A phenylalanine projects from a helix of the target, a bacterial plasmid stabilization protein, one turn beyond a proline. The starting binder, a 75-residue helical minibinder, lies across it.

Target sequence: MPADKYQVRFLSIAEEDFTEIISFIAADNPTAAFAMANKIEKNLELLSENPNLGRIPREEEIRILGYRYLIVQNYLIFYTMEEKTIFVHRILHGARNYKTLL

Starting binder: METDEEIKARFERIEALIAADRIDEAAAEIDRVFDEAGASMTPSLRRQFRALTIALIKGTLNYRRKQAEERRRRQ

The predicted pose of the binder on its target:
Amino acid sequence: MPADKYQVRFLSIAEEDFTEIISFIAADNPTAAFAMANKIEKNLELLSENPNLGRIPREEEIRILGYRYLIVQNYLIFYTMEEKTIFVHRILHGARNYKTLL
Amino acid sequence: METDEEIKARFERIEALIAADRIDEAAAEIDRVFDEAGASMTPSLRRQFRALTIALIKGTLNYRRKQAEERRRRQ
């Protein structure tokens, strides 16, 4: 069993992002909503085992703040790391102008 | 077609499955309700069903995370 994984914590706005995404999908397809939720969770579990899996943003303004992000289908999961904890800041659709939202 | 009361009874069964930690069965029942009764739901029932689905998803993820944290602490 893994003994020294990073903890994953959602900021409150990331929790709201997650709820909005799942709610949007569930309105038309509950099975797809479960699948997306599970895929996000699986990727966060992988991240807890290897916090550097995420991509480094191209934008200097975001990069210098320590952000990384995962890509899960059409969504970007933005996070930072601090003392064995991964903080999920936002979960945003990849087509959005996420610079203004971080 | 199912009546509103029959649909509400299925929602109650899903809630009971969640309470009993039978998450895979709750998810399967949600899928069946959507497939079998989705066209019959009033807008009010659709909102309730969506809320139930979201609550199950979030509850499932929180439960899995707590169990993983407990395993780490016991090591």

Every structure and outcome here is a model's forecast, and none comes from an experiment. Mutations are always in the binder, and each mutant is built from and compared with the current lead, initially the starting binder.

What happens with D to E at position 31, I to Y at position 54 and L to F at position 61?

Prediction: These mutations are predicted to weaken binding, and the start remains the lead. Originally, binder D31 in helix 2 hydrogen-bonds to target T31, I54 in helix 3 touches target S23, and L61 in the following loop lies against target F18 and E41. All three replacements are larger, so crowding is possible, but the mutant has no reliable pose to inspect.

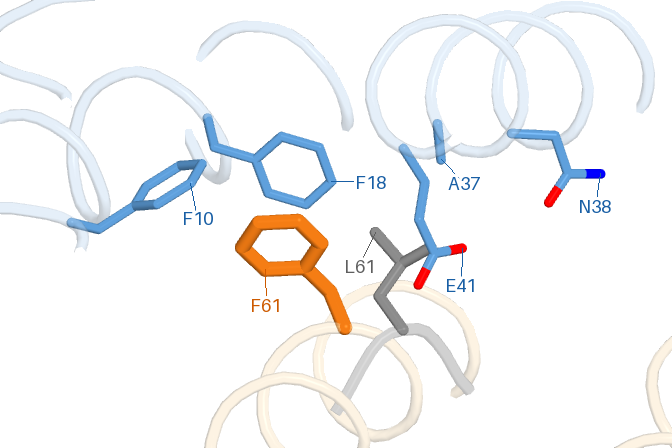
L to F at position 61 near target F18, A37 and E41, with the old side chain gray, the new one orange and target residues blue. Here and below, any dashes link polar atoms that lie close in one sampled model; the text counts only contacts that most of the models share.

How does the binder fare with D to I at position 31 and R to Y at position 64, in helix 4?

Prediction: Predicted binding is greatly improved, and this mutant becomes the current lead. Hydrogen bonds to target T31 and N38 disappear, while the new I31 only grazes target T31 and Y64 grazes target E15 and F18. The benefit may lie elsewhere: binder I54 reaches target I22, Y63 meets target R9, and the N62 backbone bonds to target E41. Binder R72 also leaves the like-charged target K5. Neither mutation can be credited alone.

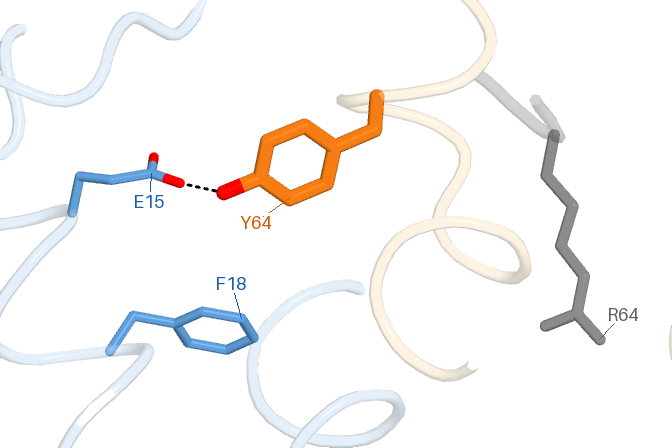
R to Y at position 64 beside target E15 and F18, with the old binder laid onto the new pose.

What about A to V at position 27, in helix 2?

Prediction: This mutation is predicted to strengthen binding and is carried forward. Both side chains rest on target F34. Valine adds nonpolar surface and may cover the ring better.

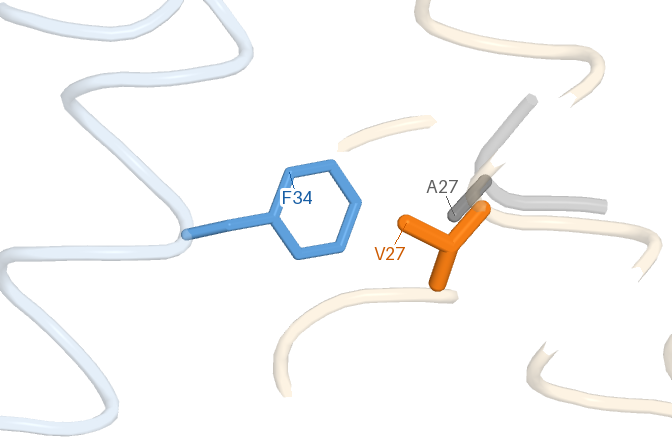
A to V at position 27 beside target F34.

What follows from I to M at both positions 54 and 57, in helix 3?

Prediction: Predicted binding is sharply reduced, so both isoleucines stay. In the current lead, I54 meets target I22 and S23, and I57 sits against target I22, A33 and F34. The mutant cannot be placed with confidence. Methionine is also hydrophobic, so its length and flexibility may be the problem.

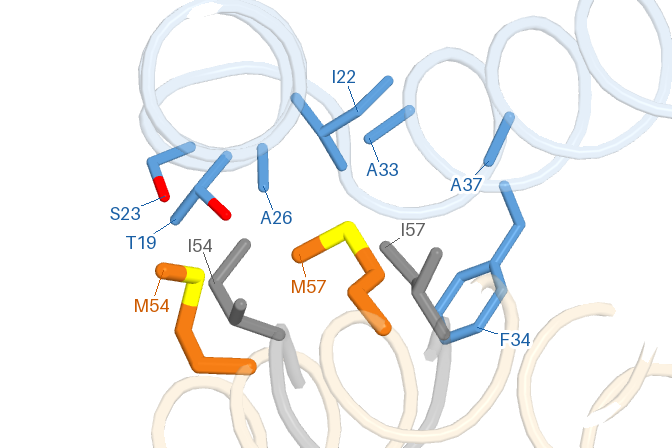
I to M at positions 54 and 57 near target I22, S23, A33 and F34.

What is the effect of Y to H at position 63, in helix 4?

Prediction: The mutation is predicted to weaken binding greatly and is dropped. Binder Y63 lies on target strand residues R9 and F10, hydrogen-bonds to the F10 backbone, and uses its own backbone to bond to target E41. No dependable pose emerges with histidine, whose shorter ring probably cannot span these contacts.

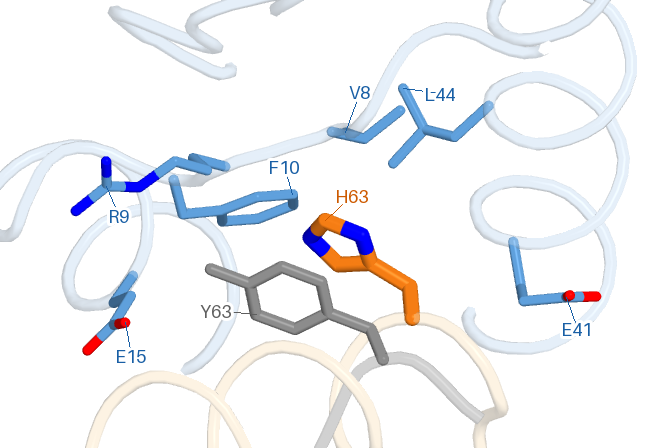
Y to H at position 63 near target R9, F10 and E41.

And next door, Y to W at position 64?

Prediction: Predicted binding is reduced, and tyrosine stays. Tryptophan presses on target E15 and F18, which tyrosine only brushes, and binder L61 gains target N38. The added contact does not explain the decline.

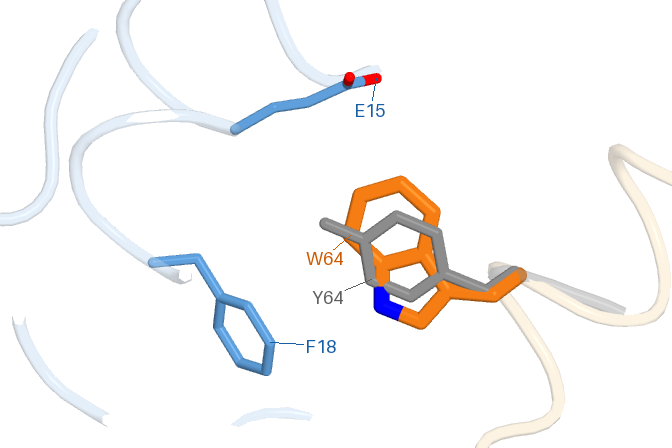
Y to W at position 64 beside target E15 and F18.

How does helix 3 respond to T to S at position 53, I to V at position 54 and I to E at position 57?

Prediction: Together they are predicted to weaken binding severely, and none is kept. Binder T53 skims target A26, P30 and F34, beside the two isoleucines. The mutant trims two side chains and puts a charge where I57 meets a nonpolar patch. Burying glutamate would be costly, but with three mutations and no trustworthy pose, the cause is uncertain.

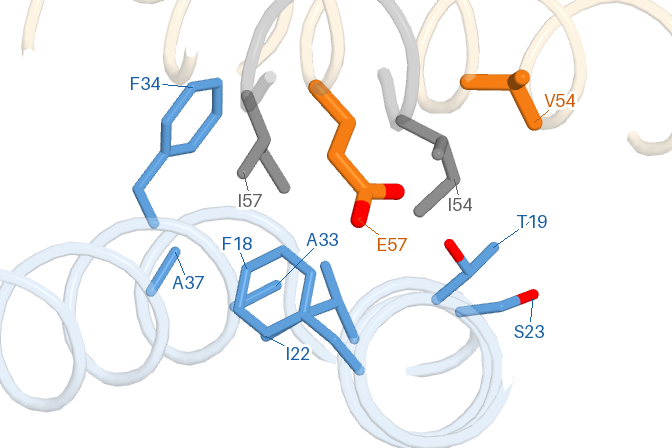
I to E at position 57 and I to V at position 54 near target I22, S23 and F34, with the mutant laid onto the earlier pose.

What does Q to R at position 67, in helix 4, do?

Prediction: Predicted binding is essentially unchanged, and the current lead stands. Glutamine hardly reaches target E15, whereas arginine forms a salt bridge with it, and binder Y64 adds a hydrogen bond to it. Exposed polar pairs compete with water, which may be why they earn so little.

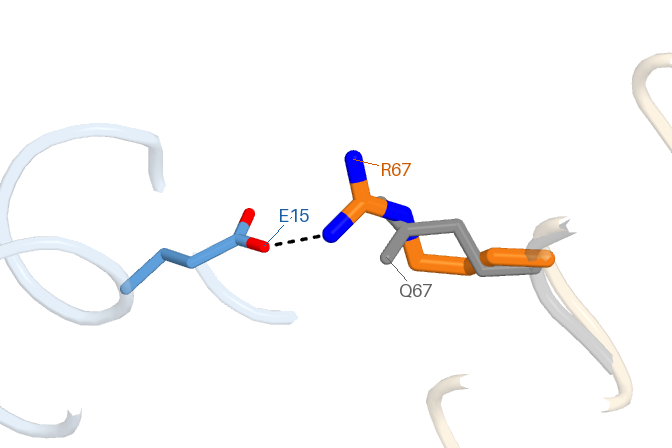
Q to R at position 67 beside target E15.

What comes of F to Y at position 34, in the binder's helix 2?

Prediction: A large drop in binding is predicted, so phenylalanine stays. Both rings lie on target D28 and P30. Tyrosine adds a hydrogen bond to the D28 backbone, while binder I54 loses target I22. Accommodating the hydroxyl may disturb the fit, though the contacts do not establish this.

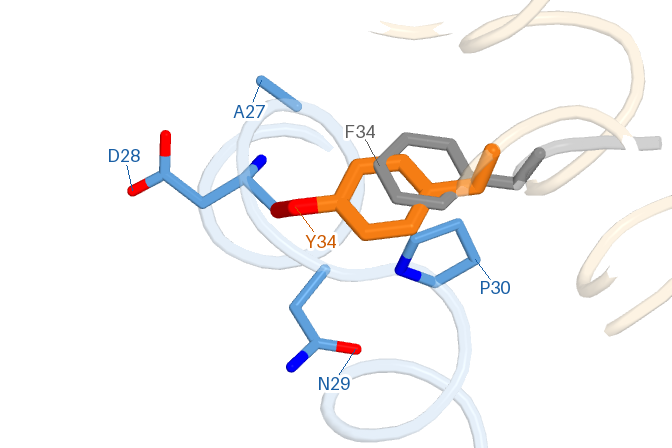
F to Y at binder position 34 near target D28 and P30.

How does the loop take L to N at position 61?

Prediction: Predicted binding is greatly reduced, and leucine is retained. Binder L61 touches target F18, A37 and E41, but asparagine keeps only F18. Despite some new contacts nearby, binder N62 loses its hydrogen bond to target E45, and Y63 loses its bond to the target F10 backbone. A polar amide probably suits this largely nonpolar seat poorly.

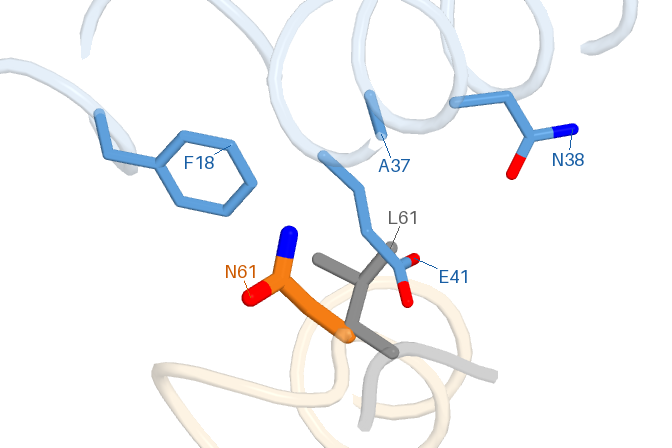
L to N at position 61 near target F18, A37 and E41.

What results from F to W at position 34, L to H at position 61 and E to D at position 70?

Prediction: This set is predicted to weaken binding greatly and is discarded. The pose shifts. Binder W34 keeps target P30 but not D28, and H61 leaves target A37 and E41 to touch F10 and F18 and bond to E15. Binder N62 loses its bonds to target E41 and E45. Position 70, in helix 4, has no steady contact either way. Losing leucine is a plausible cause, though it is not isolated here.

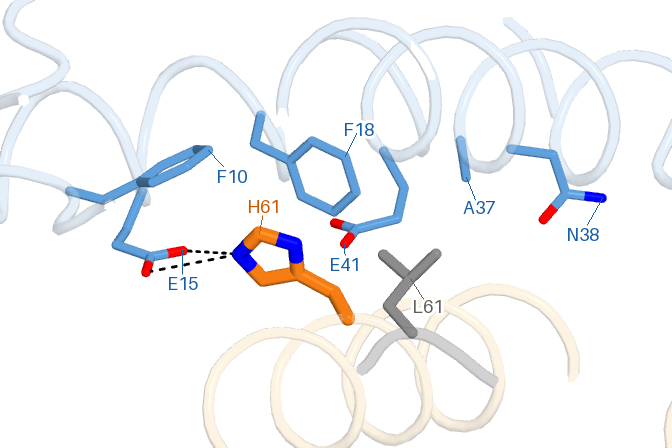
L to H at position 61 among target F10, E15, F18 and E41.

What about I to V at position 31, F to W at position 34 and E to R at position 70?

Prediction: Predicted binding falls steeply, leaving the current lead in place. Binder V31 still grazes target T31, W34 keeps target D28 and P30, and R70 brushes target Q7. Binder T53 settles on target P30 as I54 leaves target I22. These modest changes do not account for so large a loss.

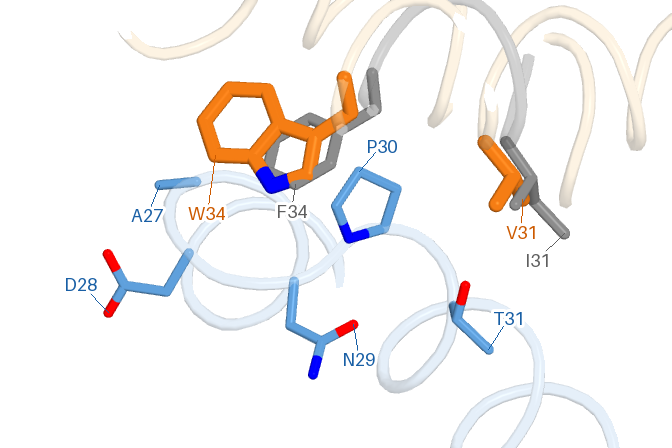
F to W at position 34 and I to V at position 31 near target D28, P30 and T31.

What happens with I to M at position 54, K to D at position 58 and N to K at position 62?

Prediction: The mutant is predicted to bind far more weakly and is set aside, with no convincing pose. Besides altering I54, it replaces binder K58, which hydrogen-bonds to target T19, and N62, which bonds to target E41 and E45. Aspartate may be too short to reach T19, but any of the three could be responsible.

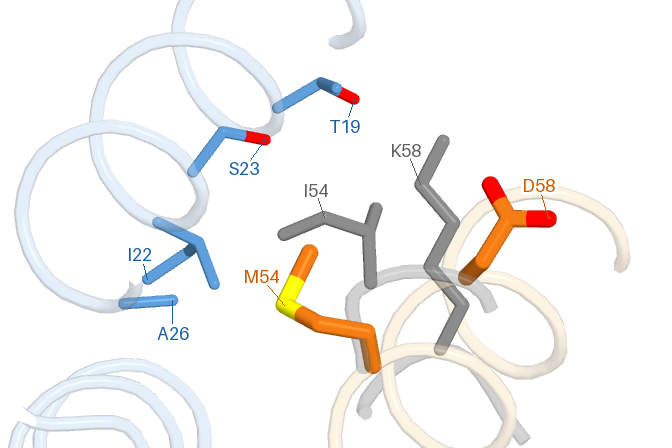
I to M at position 54 and K to D at position 58 near target T19, I22 and S23.

How do V to A at position 27, F to I at position 34 and L to I at position 56 fare?

Prediction: Predicted binding is much reduced, and all three are dropped. The binder adopts a different pose. Its A27 and I56, the latter in helix 3, still touch target F34, but I34 meets target T19 and S23 instead of D28 and P30. The lost ring may have helped position the binder, and the mutant also gives up the favorable valine.

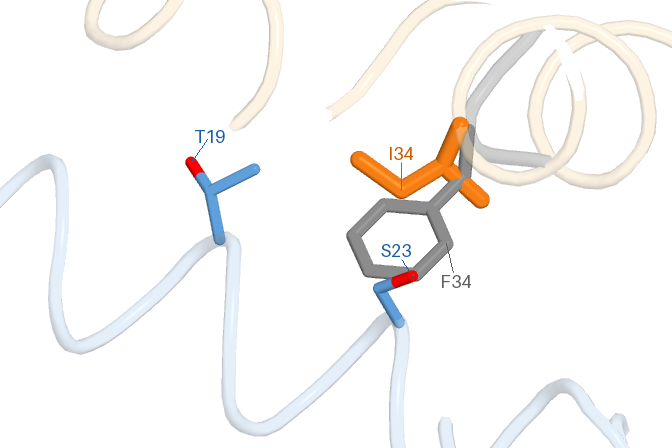
F to I at position 34 beside target T19 and S23, with the old binder laid onto the new pose.

What about I to M at position 54 with I to L at position 57?

Prediction: The pair is predicted to weaken binding sharply and is not kept. No reliable pose forms over target I22, S23, A33 and F34. Leucine matches isoleucine in size but branches differently, so shape may matter. However, every mutant with M54 fares badly, so L57 cannot be judged separately.

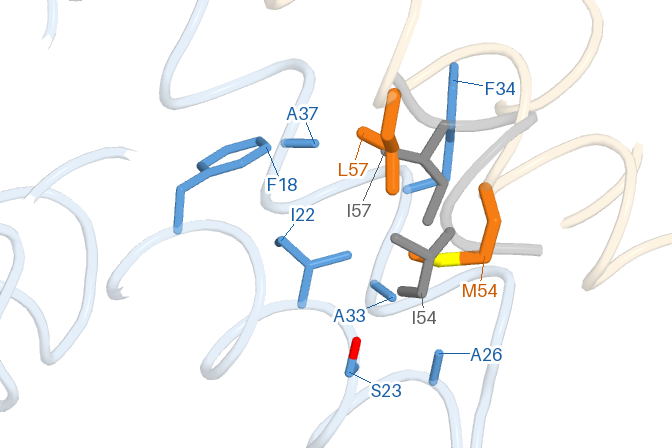
I to L at position 57 and I to M at position 54 near target I22, S23, A33 and F34.

What follows from Y to F at position 63 and Y to I at position 64?

Prediction: Predicted binding is reduced, so both tyrosines stay. Binder F63 lies against target F10, E41 and L44, but lacks the hydroxyl that can bond to the F10 backbone, a bond now made by binder Q67. Binder I64 touches target F10 instead of E15 and F18. The rearrangement seems an incomplete substitute.

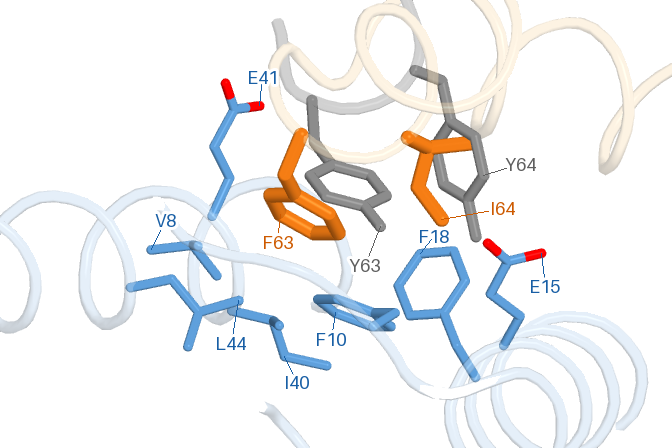
Y to F at position 63 and Y to I at position 64 near target F10, F18, E41 and L44.

How does helix 2 respond to I to F at position 30 and F to V at position 34?

Prediction: A large loss of binding is predicted, and the current lead holds. Binder I30 lightly touches target P30 and F34, while binder F34 covers target D28 and P30. Moving the ring one turn may crowd one spot and empty the other, though the mutant's pose is too uncertain to tell.

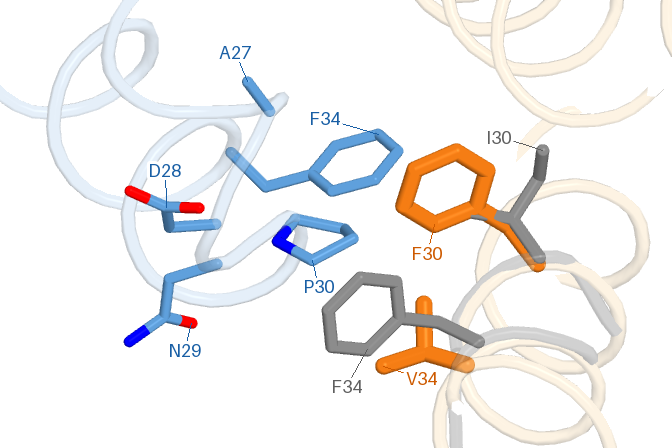
F to V at position 34 and I to F at position 30 near target P30 and F34, with the mutant laid onto the earlier pose.

What does R to P at position 50, in helix 3, do?

Prediction: It is predicted to weaken binding greatly, and arginine stays. Binder R50 only skims target S23 and A27, yet the mutant has no dependable pose. Proline lacks a backbone amide hydrogen and probably distorts the helix carrying I54 and I57.

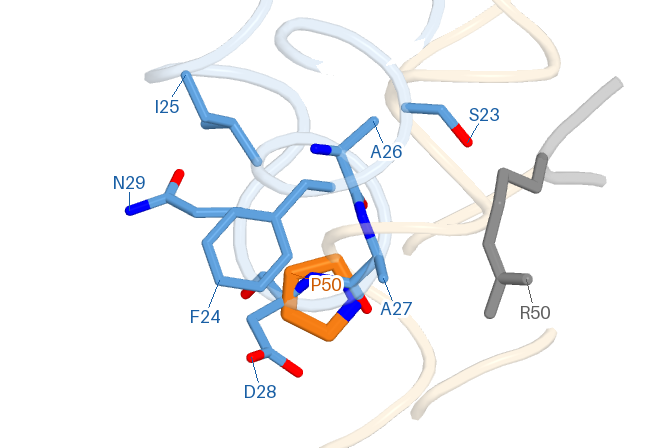
R to P at position 50 near target S23 and A27, with the mutant laid onto the earlier pose.

What comes of I to V at position 30, F to W at position 34 and L to V at position 56?

Prediction: Predicted binding is greatly improved, and this mutant becomes the current lead. Binder V30 rests on target F34, which I30 only brushed, V56 keeps contact with that ring, and W34 covers target D28 and P30. Binder T53 gains target P30 and I54 loses target I22, but both also happen in the unfavorable W34 mutants. The smaller valines may make room for tryptophan, although no mutant separates their effects.

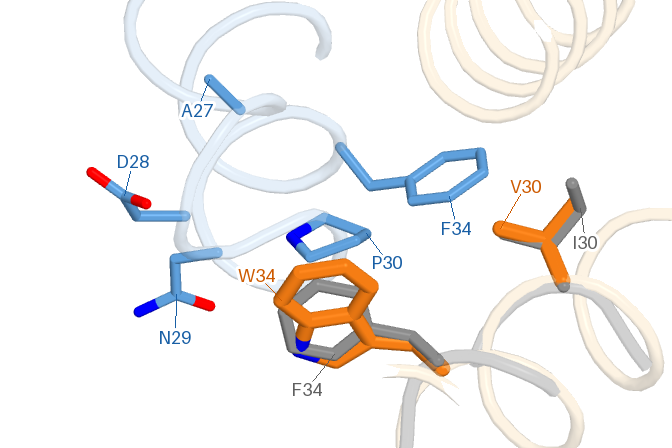
F to W at position 34 and I to V at position 30 near target D28, P30 and F34.

This mutant is the best overall, with a confidently modelled interface and predicted binding far stronger than the start's. It carries V27, V30, I31, W34, V56 and Y64.

Final binder: METDEEIKARFERIEALIAADRIDEAVAEVIRVWDEAGASMTPSLRRQFRALTIAVIKGTLNYYRKQAEERRRRQ

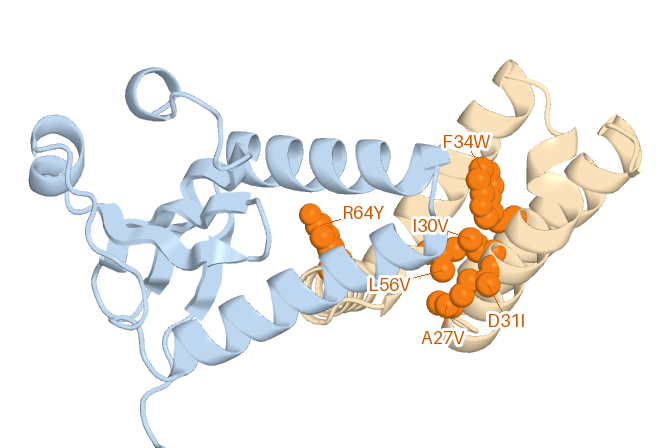
The final complex, with the target pale blue, the binder pale orange and side chains that differ from the start as orange spheres.

The predictions favor compact, branched hydrophobic side chains around target F34, supplied by binder V27, V30, V56 and I57, with I54 alongside on target S23. Over target D28 and P30 they favor an aromatic ring at binder position 34, with tryptophan succeeding only in the company of V30 and V56. Target F18 and A37 suit leucine at binder position 61, and the strand at target R9 and F10 suits tyrosine at position 63, which offers both a ring and a hydroxyl. Binder Y64 also rests on target F18. Polar contacts border this core: binder R46 pairs with target D28, K58 with T19, and N62 with E41 and E45.

The predictions disfavor proline at binder position 50, tyrosine at 34, asparagine at 61, histidine at 63 and tryptophan at 64, as well as every tested combination replacing I54 or I57. Extra contact with target E15 brings no predicted gain.